# Mutations at the interface of a minibinder and a plant SUMO

A tryptophan projecting from a helix is the most distinctive residue of this site on the target, a small ubiquitin-related modifier (SUMO) from Fabales. A 78-residue helical minibinder surrounds it with side chains. All structures and outcomes described here are computed predictions, and none comes from an experiment.

Target sequence: MATNSGPSQRDSTDEAAKINLKVKGQDGHGLFFRIKRDTQLMKLMTAFCERKETDYWSTRFLYNGQRITGKLTPDQLDMENGDEIDAMTYQTGGGCKILYCKASWHVKCI

Starting binder: PPDLSEEELAKLAMFFMEEAGQDADNFLKRNRGKMSIDELVKAFKDFLKKNGYADMLDLLAKKFGEKNLDRILKMPAQ

Modelled complex:
Amino acid sequence: MATNSGPSQRDSTDEAAKINLKVKGQDGHGLFFRIKRDTQLMKLMTAFCERKETDYWSTRFLYNGQRITGKLTPDQLDMENGDEIDAMTYQTGGGCKILYCKASWHVKCI
Amino acid sequence: PPDLSEEELAKLAMFFMEEAGQDADNFLKRNRGKMSIDELVKAFKDFLKKNGYADMLDLLAKKFGEKNLDRILKMPAQ
């Protein structure tokens, strides 16, 4: 029987700390971004599109296989330092088909 | 900034509604038919600013102009 219980009573890592995220384009090359955990990801997404010279308005981002939106923050998605985001720039018929009906708005990912 | 075509408006409106998701759709469903379309667009913009989409609206306004922003938001409001 051994053990010294150390006193341990502090949360850490929960301030508006910055994390490093890698964003990979469809060409397999990534860009690295350092942002605060409470910053909307739109800042990272637009910076990525600007550097890649791709159209932000035609680009979608995935985290752990799920589509994420620019309103979300790293905190809301429980992201950790070194996590990766995939960027998919589509043309007509890209990775998600968007169905539009003028009388009743529905956005569908197929 | 030049006026956007109907196709460009539809593309941007689709992008925006995909980004704003259920919050935007629920607001429009709740309020459609209760005021004029122009009043609804104004209320929709105010709702969006208060619910975490202010930066997206600013980006759209900066890129395409305030008149085109209103036109983009009007498409789903109709």

Binder helices 1 and 4 enclose that tryptophan, target W57, while helices 1 and 5 meet target W105 in a loop. Each mutant is built on and compared with the reference, the best design so far.

## Helix 1 at target W57 and the loop around G70

The first mutant, F to M at position 15 with M to L at position 17, is a far poorer predicted binder than the start. In the reference, binder F15 lies against target Y56 and W57, and binder M17 against target W105. Both replacements remain hydrophobic but change shape. The mutant cannot be placed reliably, so its contacts are unknown.

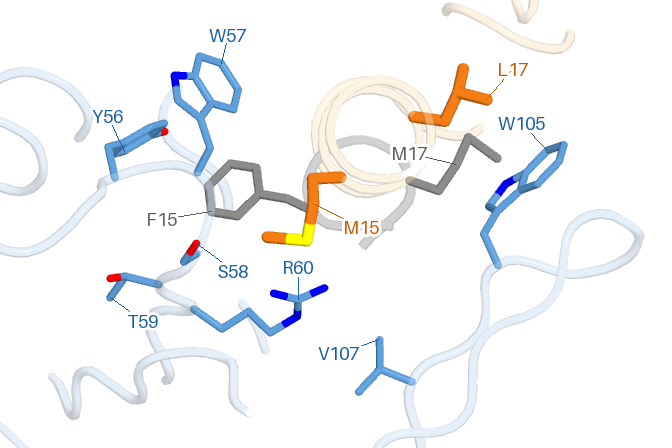
Mutations F to M at 15 and M to L at 17 near target Y56, W57 and W105, with old side chains gray, new ones orange and target residues blue. Dashes in these pictures mark polar contacts in a single prediction; the text goes by what most predictions agree on, which may be fewer bonds.

Combining L to F at position 12 with F to W at position 15 is predicted to be severely damaging. Both larger rings keep their predecessors' contacts around target W57, which binder K63 also reaches. Crowding is possible, but the contacts do not explain the loss.

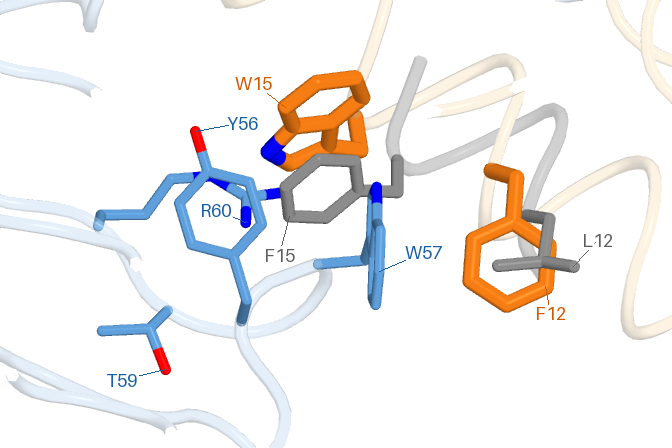
Mutations L to F at 12 and F to W at 15, beside target Y56 and W57.

For E to Q at position 19 with D to I at position 55, the predicted effect is strongly negative. Binder E19 rests on target T69 and hydrogen-bonds to the G70 backbone, whereas binder D55 only grazes the target. No dependable complex emerges. Removing acidic groups near a basic surface may be costly, though neither mutation is isolated.

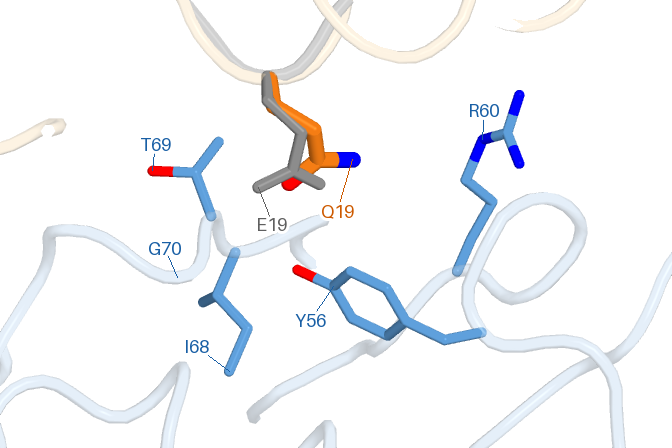
The E to Q mutation at 19, with target R60, T69 and G70.

## The target loop around Y100 and W105

A mutant with A to M at position 10 and P to I at position 76 scores above the reference and replaces it. In helix 1, binder M10 reaches target Y100, where alanine has no stable contact. In helix 5, I76 only brushes target W105, against which the proline packs, and binder M75 leaves target Y100. The new methionine–ring contact plausibly outweighs these losses.

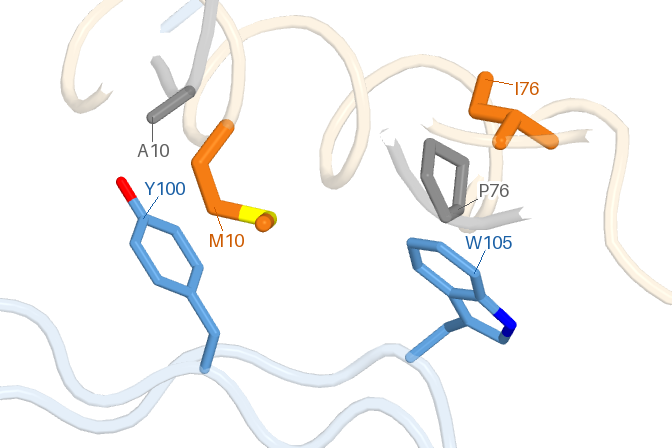
Mutations A to M at 10 and P to I at 76, with target Y100 and W105.

Changing M to A at both positions 10 and 14 gives a poorer predicted binder. Binder A10 still meets target Y100 here, but position 14 keeps only target W105, giving up Y100, H106 and V107. Alanine is probably too short to fill this loop. Binder G52 also loses its backbone hydrogen bond to target Q40.

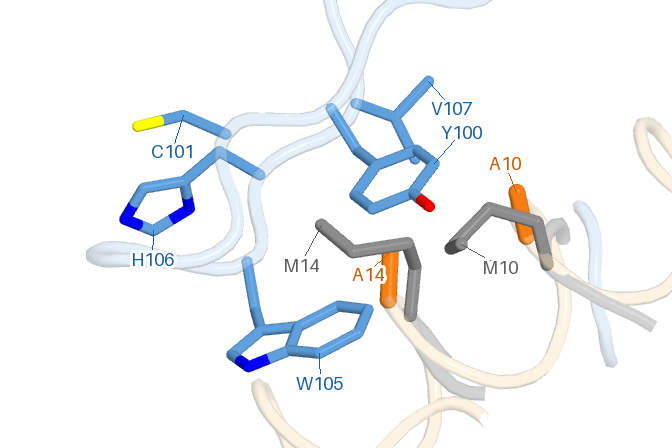
The M to A mutations at 10 and 14, near target Y100, W105, H106 and V107.

With M to K at both positions 10 and 14, the mutant scores far below the reference. Its placement is uncertain. The methionines lie against a largely aromatic part of the target, where burying charged amines would likely be costly.

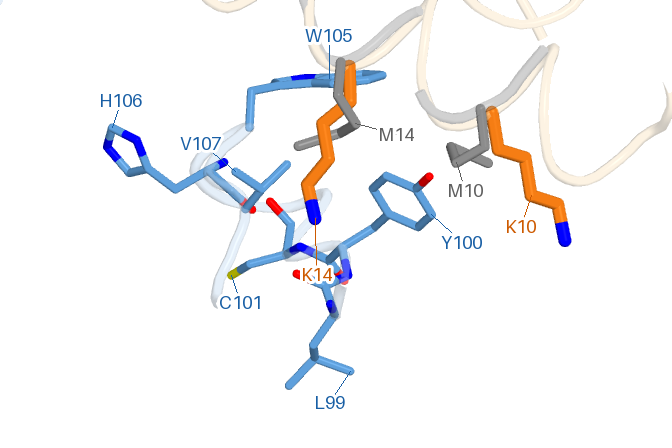
The M to K mutations at 10 and 14, overlaid on the reference pose near target Y100 and W105.

Pairing M to L at position 17 with D to S at position 23 is predicted to be damaging. Leucine preserves the contact with target W105, but serine in helix 2 loses the aspartate's salt bridge to target K71. That is the clearest cost, although leucine's branched shape may contribute.

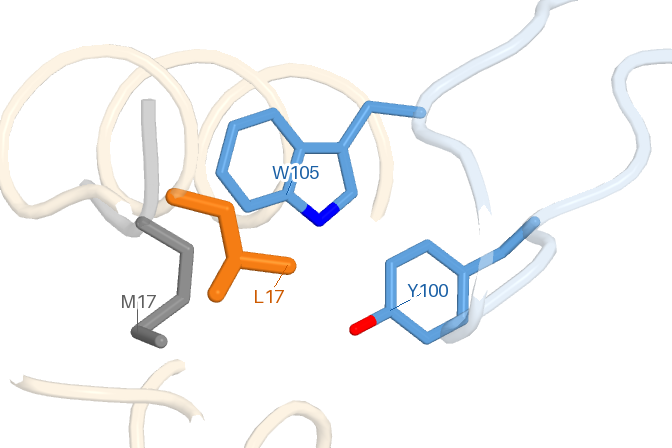
The M to L mutation at 17, beside target Y100 and W105.

The predicted effect of E to D at position 7 with M to G at position 10 is negative. Neither acid at position 7 holds a target contact. Glycine gives up most of the packing against target Y100 and may also destabilize helix 1.

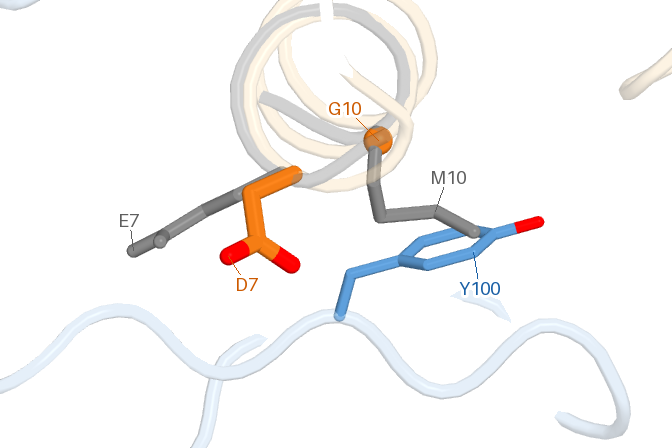
Mutations E to D at 7 and M to G at 10, with target Y100.

Introducing M to H at position 14 and Y to N at position 53 yields a better predicted binder, and both are carried forward. Binder H14 keeps the packing against target Y100 and W105 and adds hydrogen bonds to the target backbone at C101 and W105. Neighboring binder residues M10, K11 and E18 gain loop contacts, while N53 in helix 4 largely relinquishes the tyrosine's contact with target K71. Histidine's polar ring seems suited to a loop offering both aromatic faces and backbone partners, though the credit cannot be divided.

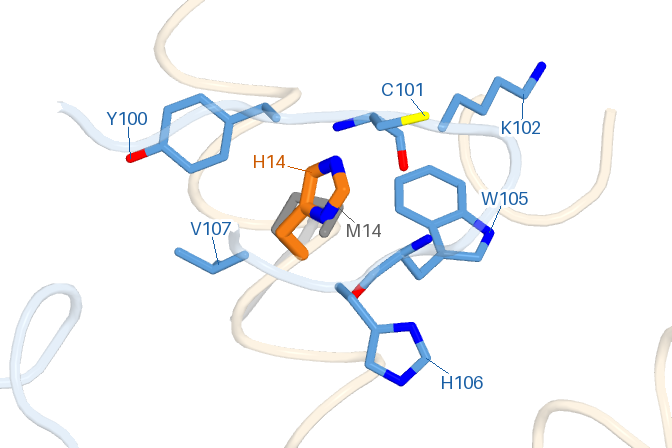
The M to H mutation at 14, among target Y100, C101 and W105.

Together, F to V at position 16 and D to E at position 25 are predicted to be advantageous, and this mutant becomes the reference. Position 16 has no persistent target contact before or after. In helix 2, binder E25 skims target S104 as well as W105, while binder H14 loses its hydrogen bond to target W105. These contacts do not account for the gain.

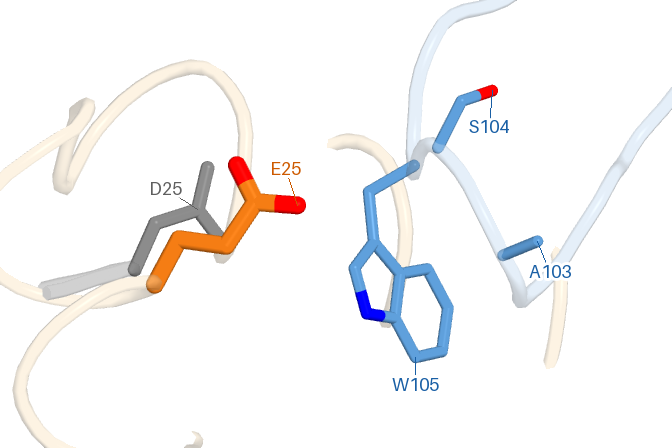
The D to E mutation at 25, near target S104 and W105.

## Helices 1 and 4 around target M42, Y56 and W57

A mutant carrying F to W at position 15 and D to Y at position 55 is a much poorer predicted binder. Binder W15 stays against target Y56 and W57. Binder Y55 keeps the aspartate's contact with target M42 and adds hydrogen bonds to the G70 and K71 backbone. However, binder K11, A20 and M56 lose contacts with target W57, K71 and M42, respectively, suggesting that the added bulk displaces existing interactions.

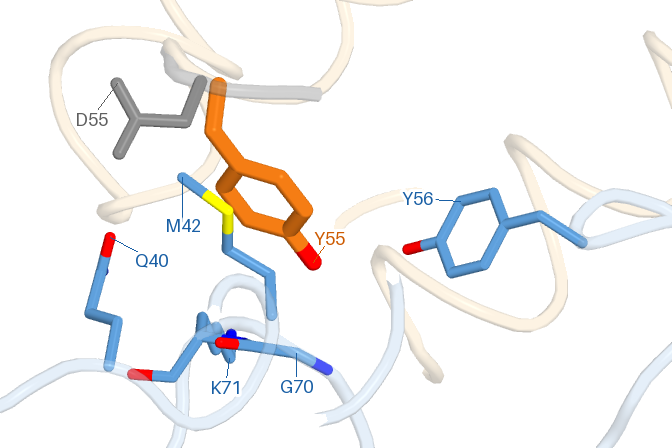
The D to Y mutation at binder position 55, with target M42, G70 and K71.

Changing L to M at position 59 and K to N at position 63 is predicted to be tolerated, with no gain, so the reference stands. Binder M59 retains leucine's packing against target M42, Y56 and W57 and extends to T46, consistent with one flexible hydrophobic chain substituting for another. Position 63 remains at the margin of target W57.

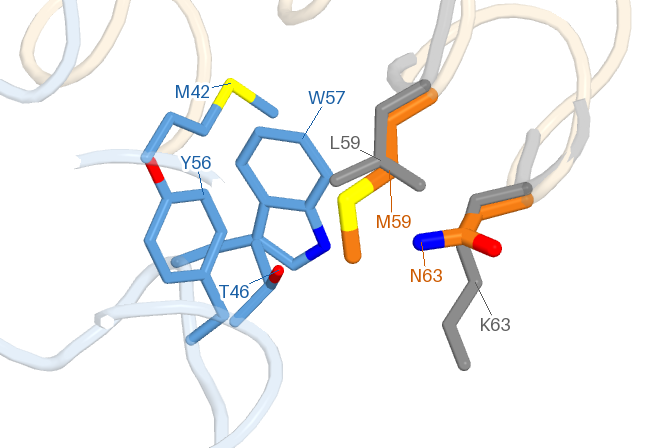
Mutations L to M at 59 and K to N at 63, near target M42, T46, Y56 and W57.

With A to S at position 20 and D to E at position 55, the mutant scores about level with the reference and is not retained. Position 20 bonds to target K71 through its backbone, which serine supplies just as alanine does. Binder E55 preserves both the charge and the contact with target M42.

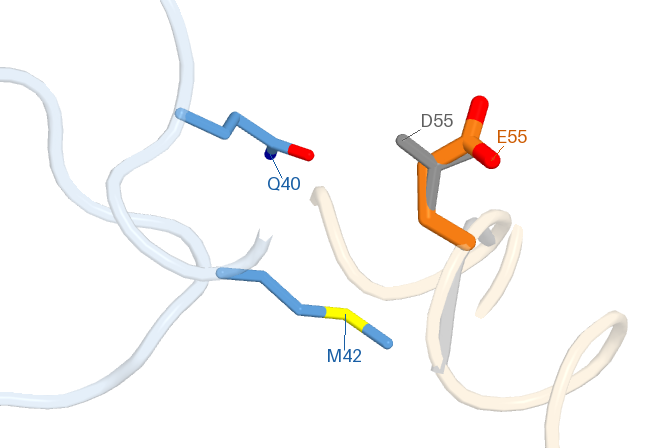
The D to E mutation at binder position 55, beside target Q40 and M42.

For L to Y at position 59 with L to W at position 60, the predicted effect is negative. Binder Y59 trades target W57 for T46, while binder W60 stays on target W57. In helix 1, M10 loses target Y100, and K11 loses target W57 and its salt bridge to target D55. Large rings on helix 4 may therefore shift helix 1.

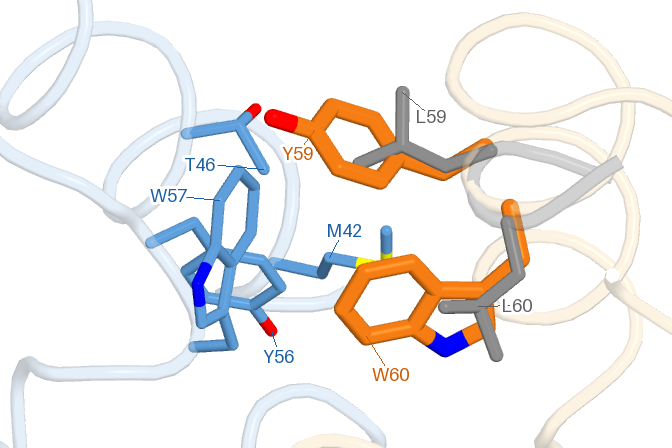
Mutations L to Y at 59 and L to W at 60, with target M42, T46, Y56 and W57.

The combination of K to R at position 11 and F to L at position 15 scores far below the reference. Binder K11 forms a salt bridge with target D55, hydrogen-bonds to S58 and lies along W57 and Y100. Arginine exchanges all this for a hydrogen bond to the target W57 backbone, and binder L15 keeps target W57 but loses Y56. Conserving charge and hydrophobicity does not preserve the modelled arrangement.

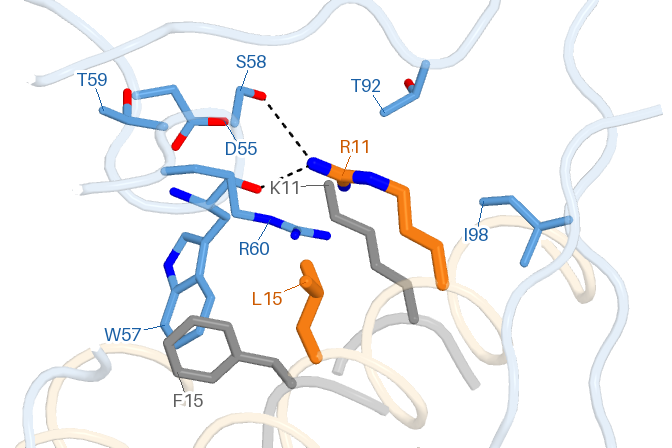
Mutations K to R at 11 and F to L at 15, near target D55, W57 and S58.

The predicted effect of F to K at position 15 with F to A at position 64 is roughly neutral, leaving the reference unchanged. Binder K15 maintains packing against target Y56 and W57 and hydrogen-bonds to the T59 backbone, perhaps offsetting repulsion from target R60. Binder A64 no longer reaches target W57, but binder M56 and K63 now do. A ring at position 15 is thus dispensable in this combination.

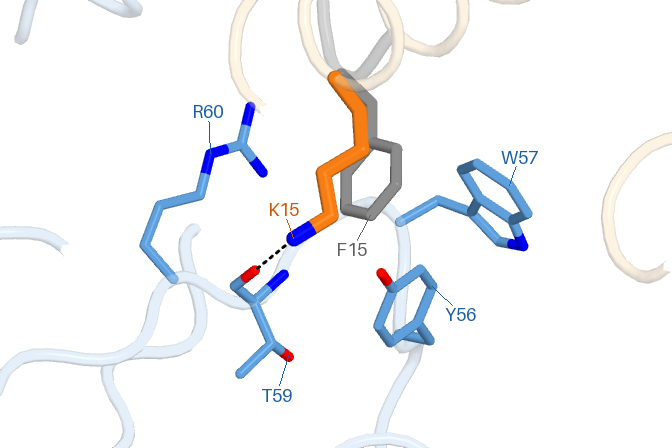
The F to K mutation at 15, with target Y56, W57, T59 and R60.

## The charged side chains of helix 1

Mutating K to V at position 11 and L to V at position 60 produces a poorer predicted binder. Binder V60 still meets target W57, but V11 retains only target Y100. Valine cannot reproduce lysine's polar interactions with target D55 and S58, a likely contributor to the decline.

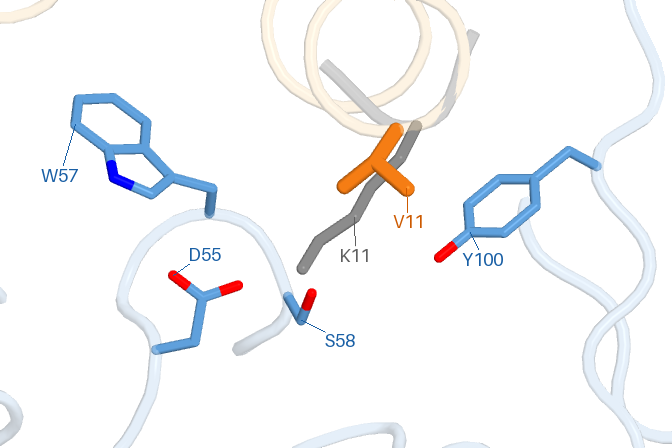
The K to V mutation at 11, among target D55, W57, S58 and Y100.

The pair A to G at position 13 and E to I at position 19 is predicted to be highly damaging. In the reference, binder A13 touches target W105, and binder E19 forms a salt bridge with target R67 alongside its T69 and G70 contacts. The mutant has no reliable binding geometry. Glycine may loosen the helix, and isoleucine offers neither glutamate's charge nor its hydrogen bonding.

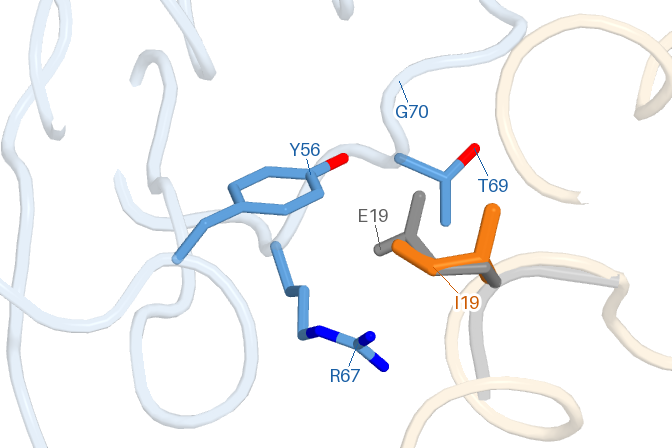
The E to I mutation at 19, overlaid on the reference pose near target R67, T69 and G70.

## The whole interface

The best design is a far better predicted binder than the start and has a confidently modelled interface. It carries A to M at position 10, M to H at 14, F to V at 16, D to E at 25, Y to N at 53 and P to I at 76.

Final binder: PPDLSEEELMKLAHFVMEEAGQDAENFLKRNRGKMSIDELVKAFKDFLKKNGNADMLDLLAKKFGEKNLDRILKMIAQ

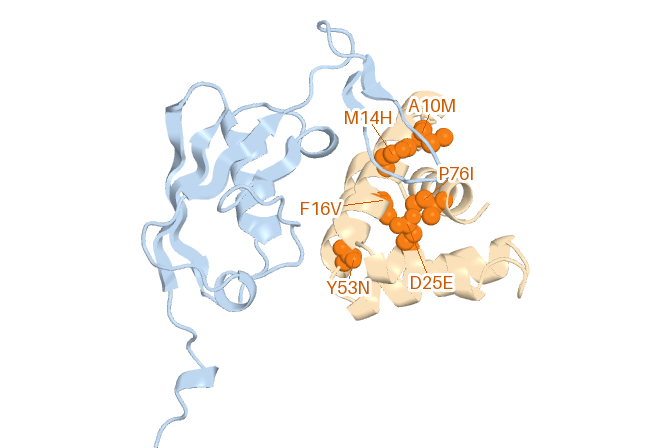
The final complex, with the target pale blue, the binder pale orange and side chains that differ from the start shown as orange spheres.

Because the mutations come in pairs, preferences at single positions are inferences. Against the target's Y100–V107 loop, the predictions favor a long hydrophobic side chain at binder position 10 and a hydrogen-bonding histidine at 14, supported by binder A13 and M17. They also favor keeping complementary charges: binder K11 facing target D55, binder E19 facing target R67, and probably binder D23. Binder E18 pairs with target R60 and R67 but is never varied.

Around target M42, Y56 and W57, the predictions favor moderately sized hydrophobic side chains: leucine at binder positions 12 and 60, and leucine or methionine at 59. Position 15 suits phenylalanine, or lysine when paired with alanine at 64. They disfavor combinations that enlarge these positions with bulkier rings, put methionine or leucine at 15, shorten 10 and 14 or make both lysine, or replace binder K11 or E19.